Interviewer: The target is a DUF3791 domain-containing protein from Bacteroidales: MSEKTEMMADMVKNLAALLTERYSNMTMEEALATVFNSDTYRKVMDSRTHFYHQSPHYVFAFLEEELAKGKFE

The starting nanobody, numbered sequentially along its chain, is: EVQLVESGGGLVKPGGSLRLSCAASGFTIRNYPMAWFRQAPGKEREFVSAILPGGVTLYARSVKGRFTISRDNAKNSLYLQMNSLRAEDTAVYYCAANLSDPGTELLPPQFYWGQGTLVTVSS

In silico complex, binder last:
């Protein structure tokens, strides 16, 4: 069991949990889907970024910025 | 067309084991987050486990150590090995896939769902 892999898994779960706390109408399934569809998630899973080492709240700030910059069609 | 078909549910006594399967078609499961959710009568659907591209696995606290998620990329199938089953594990179990590309259009991110398979844990 890799320490990196555990930290990455914990970060994904923490980001999803923070979304459900922040947005009271968001379900865990919606939160996980949001995380999986984000560039922030890609950075967390990329060992070169060291995002998985950071605090969940630090990384969550990146996710919130990303969501605020969403695109329209 | 995307399809997810669950199987392997049934009646089992507490302490028993079951293995759930989910056959996927219309996409390659290796490339996408795959998950199991469950819904007990009168409750909201809850997260059980996920396996991510690259093999990272996630588990709800209530099932960690008892359930194991896995996939067989050659068979394009997702599995959930459930051991040490308890009455509170009784639920309809759903296979789910997140098929959205990261950083693409402003579409609501969502899972695609199978039909569900019933697991009953009873004395």
């Amino acid at each position: 069991m890799s320490e990196k892999t555990e930290m990455m898994a914990d970060m994904v779960k923490n980001l999803a949990a923070l979304l459900t706390e922040r947005y009271s109408n968001m379900t865990m399934e919606e939160a996980l889907a949001t995380v999986f569809n984000s560039d922030t998630y890609r950075k967390v899973m990329d060992s070169r970024t060291h995002f998985y080492h950071q605090s969940p709240h630090y990384v969550f700030a990146f996710l919130e910025e990303e969501l605020a910059k969403g695109k329209f069609e | 067309e995307v399809q997810l078909v669950e199987s392997g549910g049934g009646l089992v006594k507490p302490g028993g084991s079951l293995r759930l399967s989910c056959a996927a078609s219309g996409f390659t499961i290796r490339n996408y987050p795959m998950a199991w959710f469950r819904q007990a009568p009168g409750k909201e659907r809850e997260f059980v486990s996920a396996i991510l591209p690259g093999g990272v696995t996630l588990y709800a606290r209530s099932v960690k150590g008892r359930f194991t998620i896995s996939r067989d990329n050659a068979k394009n199938s997702l599995y959930l090995q459930m051991n040490s089953l308890r009455a509170e594990d009784t639920a309809v179990y759903y296979c789910a896939a997140n098929l959205s590309d990261p950083g693409t259009e402003l579409l609501p991110p969502q899972f695609y769902w199978g039909q569900g398979t019933l697991v009953t844990v009873s004395s």

Designer: Every structure and outcome here is predicted, and none is measured.

Interviewer: The first trial changes the binder's L to S at position 58 in CDR2 and L to D at 106 in CDR3. L58 rests against target A9, V12 and K13, while L106 has no steady partner. Does binding rise?

Designer: No, it is predicted to fall, and no reliable pose emerges. Serine probably gives up hydrophobic contact with that helix, though D106 may contribute.

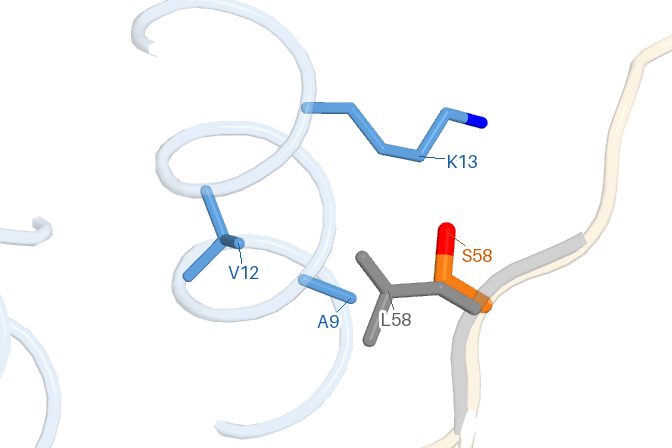
L to S at binder position 58 is overlaid on the earlier pose, with the old side chain gray, the new orange, and target A9, V12 and K13 blue. Here and below, any dashes link polar atoms that lie close in one sampled model; the text counts only contacts that most of the models share.

Interviewer: Take L to F at position 52 and L to E at 106. In CDR2, L52 meets target F36, Y41 and M45. Does this raise, lower or preserve binding?

Designer: It lowers predicted binding and leaves the placement uncertain. The ring may be too bulky, but the added charge is an alternative explanation.

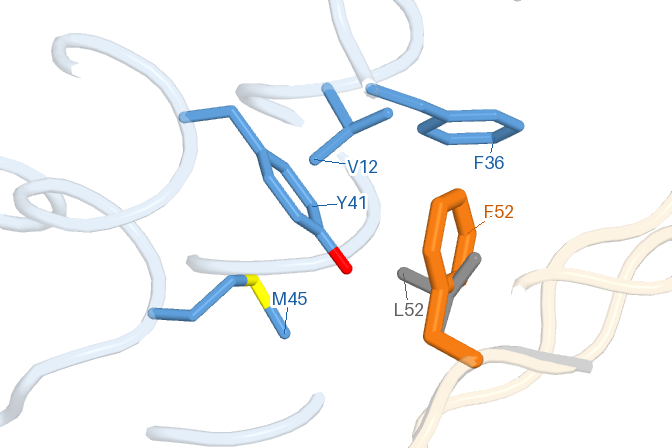
L to F at position 52 is overlaid near target F36, Y41 and M45.

Interviewer: Would D to N at position 101, a CDR3 residue grazing target N37, be a step backward?

Designer: No, the prediction is more like standing still, so it is not kept. N101 finds no steady contact, suggesting that the charge here matters little.

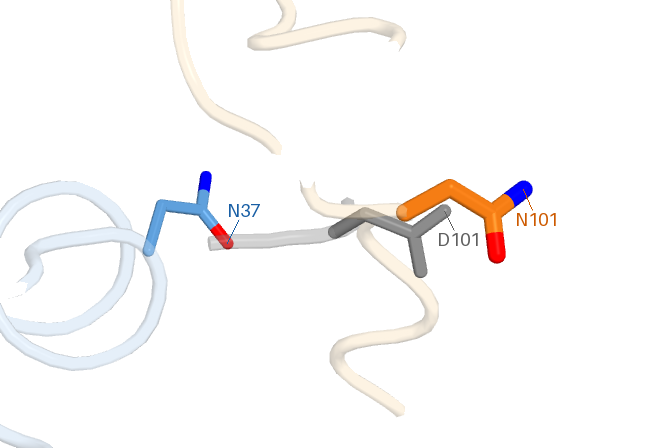
D to N at position 101 appears beside target N37.

Interviewer: Now combine R to S at position 30 in CDR1 with D to N at 101, P to R at 102 and E to P at 105 in CDR3. R30 has no steady partner; the others touch target N37, R42 and E73, respectively. Does the binder stick better?

Designer: Yes, predicted binding improves, making this the best design so far. N101 grazes target N37, the other new residues lack steady contacts, and binder N98 gains a hydrogen bond to N37. Removing repulsion between binder E105 and target E73 may help, but that replacement is not isolated.

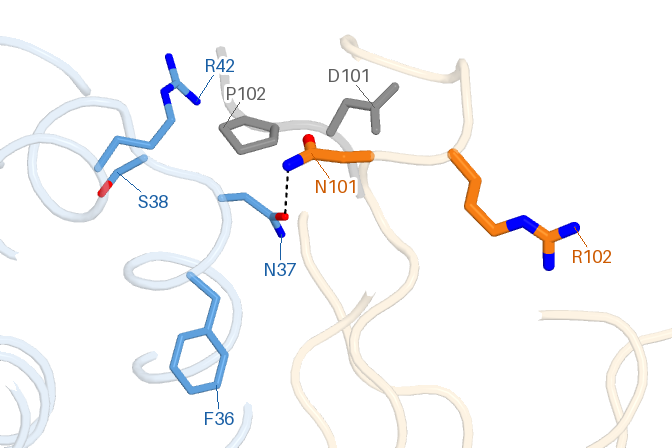
D to N at position 101 and P to R at 102 appear near target N37 and R42.

Interviewer: On that design, try P to W at position 33 in CDR1 and F to S at 111 in CDR3. Both touch target F36, and F111 also covers target E29, L32 and A33. Is binding less or more avid?

Designer: Far less avid in the prediction, with no dependable pose. Serine may strip away a broad nonpolar contact, while tryptophan may crowd target F36.

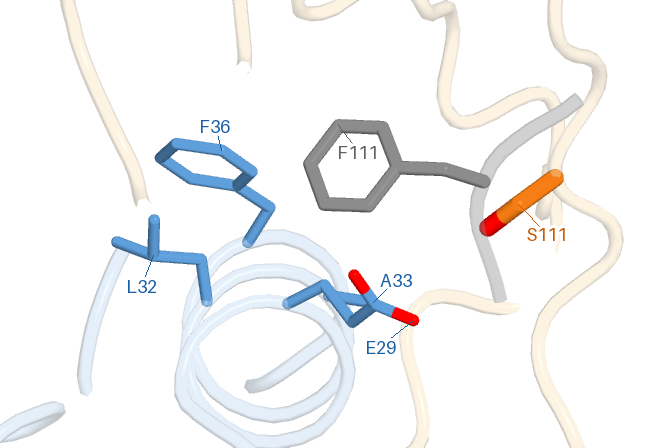
F to S at position 111 is overlaid near target E29, L32, A33 and F36.

Interviewer: Consider L to F at position 52, V to A at 56, L to I at 58 and F to L at 111. V56, in CDR2, touches target T5, A9 and M45; the others cover patches around target V12 and F36. True or false: this binds less tightly.

Designer: True, predicted binding is far weaker, and the binder cannot be placed confidently. All four stay hydrophobic, so shape probably matters too.

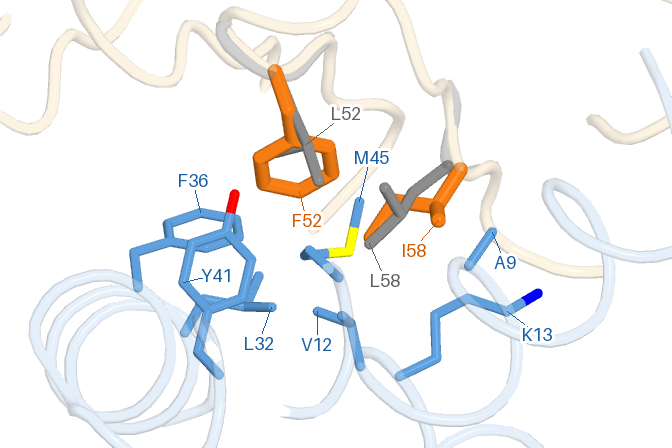
L to I at position 58 and L to F at 52 are overlaid near target V12, F36 and M45.

Interviewer: Next come L to W at position 52, against target F36, Y41 and M45, and S to N at 100, whose CDR3 serine hydrogen-bonds to target N37. Does binding rise?

Designer: No, computed binding falls sharply, without a convincing pose. Tryptophan may overfill the leucine's space, although the two effects are not separated here.

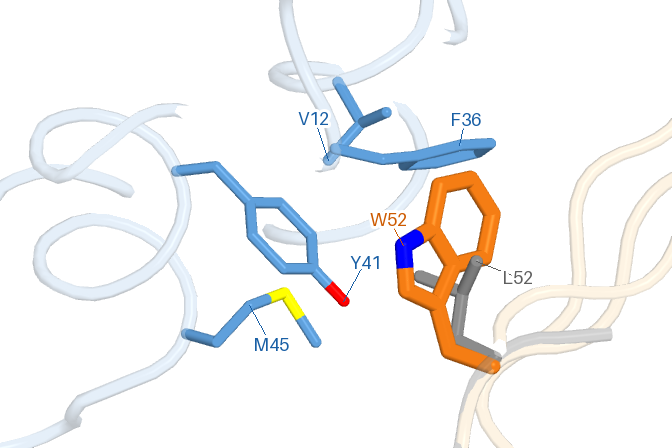
L to W at position 52 is overlaid near target F36, Y41 and M45.

Interviewer: Does L to Y at position 58 alone, against target A9, V12 and K13, raise, lower or preserve binding?

Designer: It greatly lowers predicted binding, and no trustworthy pose remains. The space beside this helix probably fits leucine but not a long, rigid ring.

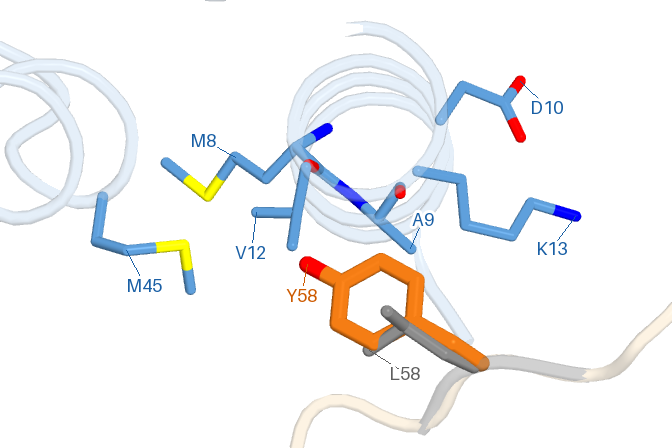
L to Y at position 58 is overlaid near target A9, V12 and K13.

Interviewer: Would N to D at position 98 be a step backward? This CDR3 asparagine lies against target F36 and hydrogen-bonds to N37.

Designer: Yes, modelled binding worsens greatly, and the pose is unresolved. Aspartate is similar in size, so the likely cost is burying a charge beside target F36 or losing a hydrogen-bond donor.

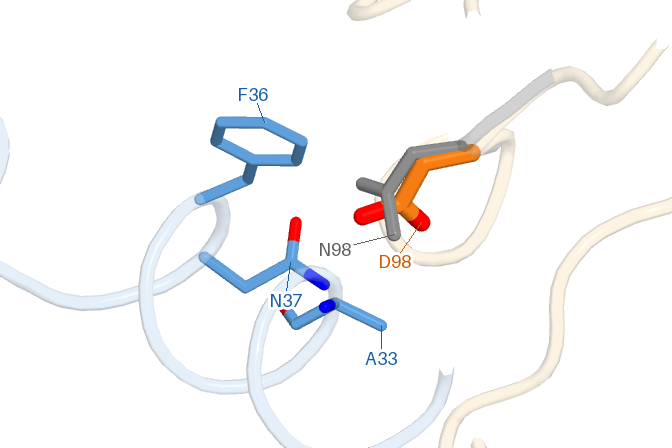
N to D at position 98 is overlaid near target A33, F36 and N37.

Interviewer: Try L to Y at position 52, T to R at 57, Y to R at 59 and N to L at 101. L52 occupies the target's F36 patch. Also in CDR2, T57 grazes target M1 and A9, and Y59's backbone hydrogen-bonds to target K13. N101 brushes target N37. Does it stick better?

Designer: No, predicted binding is far worse, with no settled pose. Another ring at 52 may crowd the interface, and arginines near target K13 may be repelled.

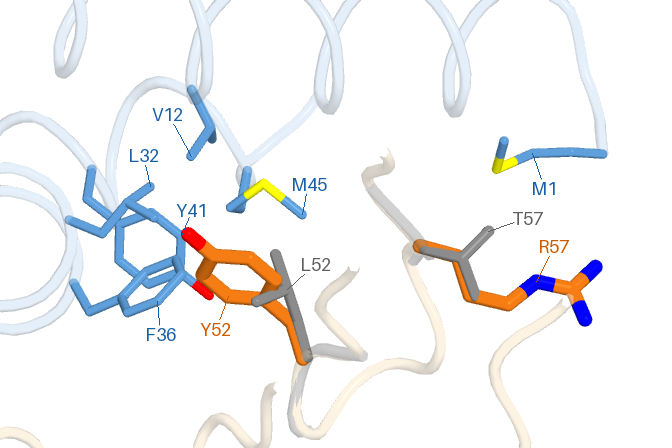
L to Y at position 52 and T to R at 57 are overlaid near target M1, F36 and Y41.

Interviewer: Within CDR3, take N to L at position 98, N to S at 101, P to A at 109 and Q to K at 110. N98 contacts target F36 and N37, and P109 covers target A33, T34 and N37. N101 and Q110 skim target N37 and A33, respectively. Less or more avid?

Designer: Less avid, as modelled. L98 touches target A33, F36 and N37 without the hydrogen bond. A109 keeps only A33, which K110 skims, and S101 has no steady partner. Binder L58 and L107 gain target F36 and L67, respectively, while F111 loses target L32. These mixed shifts identify no single cause.

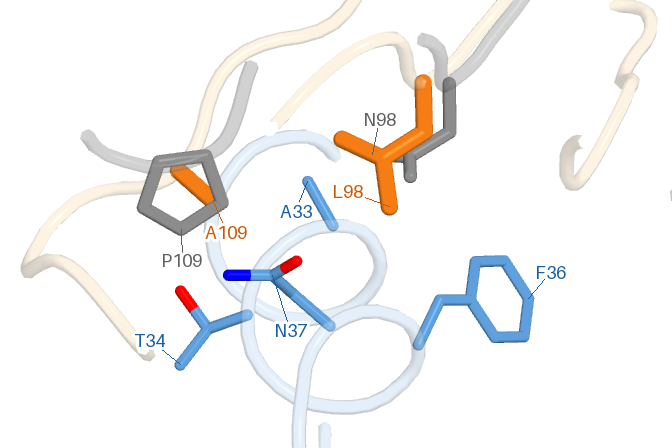
P to A at position 109 and N to L at 98 appear with target A33, T34, F36 and N37.

Interviewer: True or false: P to L at position 109 alone, over target A33, T34 and N37, loosens binding.

Designer: True, and the predicted loss is large, with no reliable pose. The loop probably lies too close to the helix for a larger side chain.

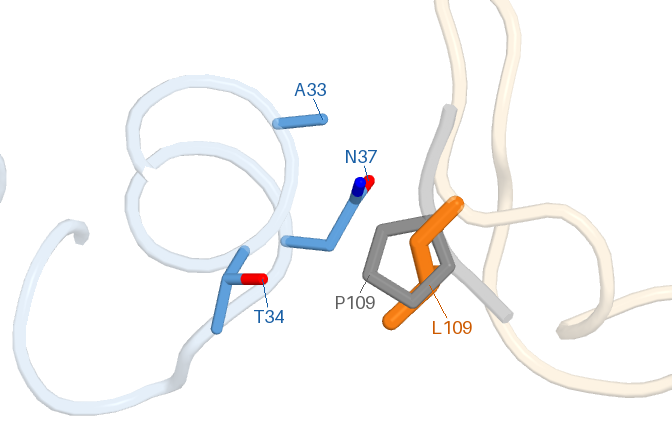
P to L at position 109 appears with target A33, T34 and N37.

Interviewer: Does binding rise after T to I at position 57, which grazes target M1 and A9?

Designer: Yes, predicted binding rises, and this becomes the best design so far. Isoleucine grazes the same residues, so the contacts do not explain the gain.

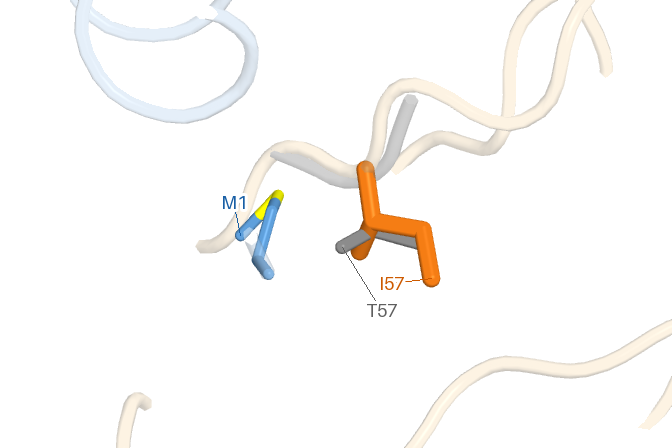
T to I at position 57 appears beside target M1.

Interviewer: Does P to V at position 53, a CDR2 residue lightly touching target Y41, raise, lower or preserve binding?

Designer: It lowers computed binding. Valine keeps the light contact, so perhaps proline's value lies in shaping the loop.

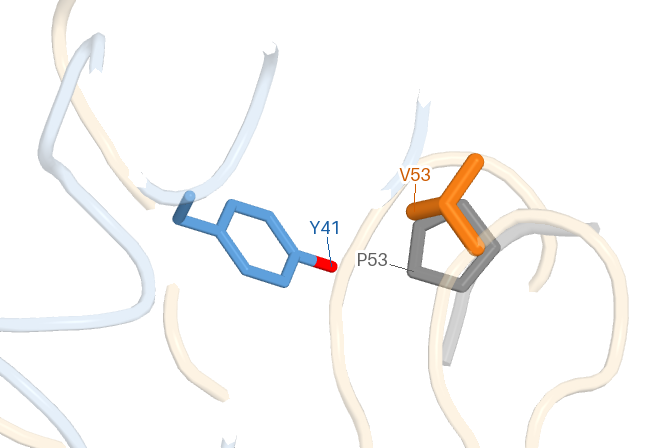
P to V at position 53 appears beside target Y41.

Interviewer: Combine I to T at position 57, N to F at 98, N to T at 101 and P to A at 109. I57 skims target M1 and A9, N98 meets target F36, N101 brushes target N37, and P109 covers target A33, T34 and N37. A step backward?

Designer: Yes, a large one in the prediction. F98 reaches target A33, F36 and N37, A109 retains only N37, and both threonines keep the faint contacts. Undoing the favorable isoleucine probably explains some of the loss.

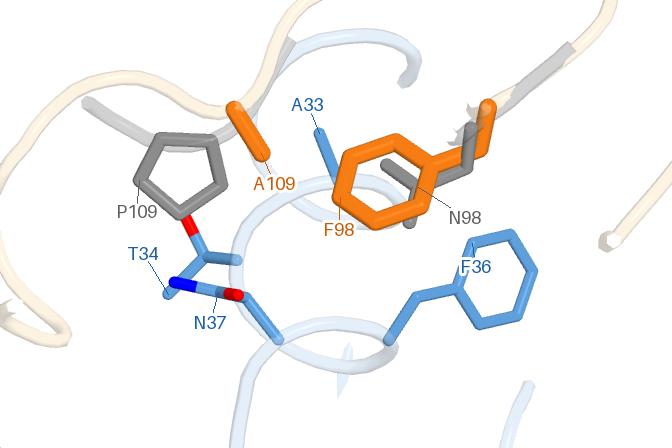
N to F at position 98 and P to A at 109 appear with target A33, T34, F36 and N37.

Interviewer: Does S to N at position 100 alone, replacing a hydrogen-bond partner of target N37, make the binder stick better?

Designer: No, predicted binding stays roughly level, so serine stays. Asparagine only brushes target N37, suggesting that the bond is dispensable and that tryptophan at 52 drove the earlier paired loss.

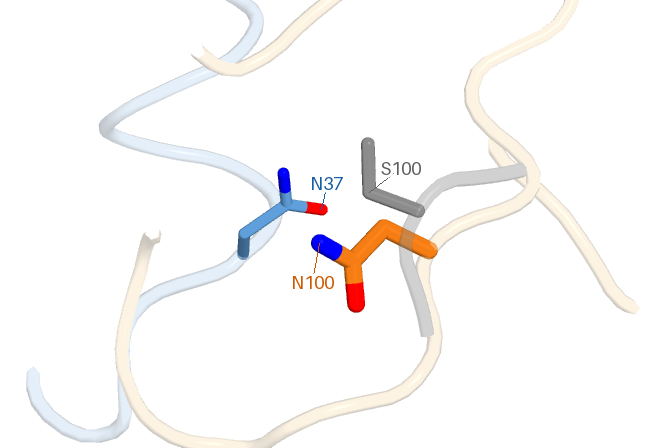
S to N at position 100 appears beside target N37.

Interviewer: Take just N to F at position 98, against target F36, and P to A at 109, over target A33, T34 and N37. Less or more avid?

Designer: More avid by prediction, so both are kept. F98 spans target A33, F36 and N37, while A109 touches A33. Binder V56, I57 and R102 gain contacts with target M8, M1 and D39, respectively. The ring's broader coverage may help, though neither replacement is isolated. The earlier loss with this pair therefore seems tied to threonine at 57, 101 or both.

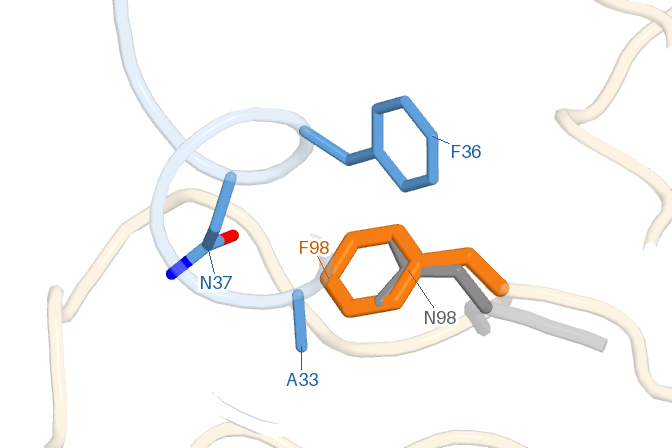
N to F at position 98 appears with target A33, F36 and N37.

Interviewer: Which design ranks highest overall?

Designer: That one, predicted to be far better than the start, with a confidently modelled interface. It carries S30, I57, F98, N101, R102, P105 and A109: EVQLVESGGGLVKPGGSLRLSCAASGFTISNYPMAWFRQAPGKEREFVSAILPGGVILYARSVKGRFTISRDNAKNSLYLQMNSLRAEDTAVYYCAAFLSNRGTPLLPAQFYWGQGTLVTVSS

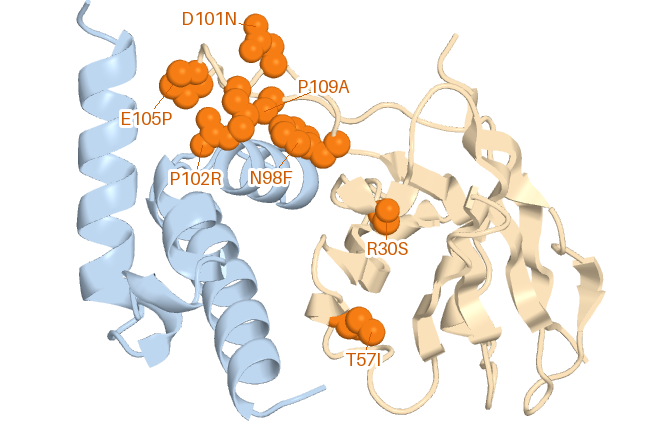
The final complex shows the target in pale blue and the binder in pale orange, with side chains that differ from the start as orange spheres.

Interviewer: What does this target want from a binder?

Designer: The predictions favor closely fitted nonpolar side chains on its helices. Binder P33, L52, F98 and F111 surround target F36, while V56 and L58 cover the helix around target A9, with isoleucine preferred to threonine at 57. Framework F37, F47 and W113 meet target E29 or L32.

Polar contacts complete the final model: binder R45 and R102 form salt bridges with target E29 and D39, and Y59's backbone bonds to target K13.

The predictions also favor keeping proline at 53 and a small residue at 109. They argue against aspartate at 98, tyrosine at 58 and leucine at 109. Less firmly, since the evidence comes from combined replacements, they disfavor aromatic rings at 52, smaller residues at 58 or 111, and an acidic side chain near target E73.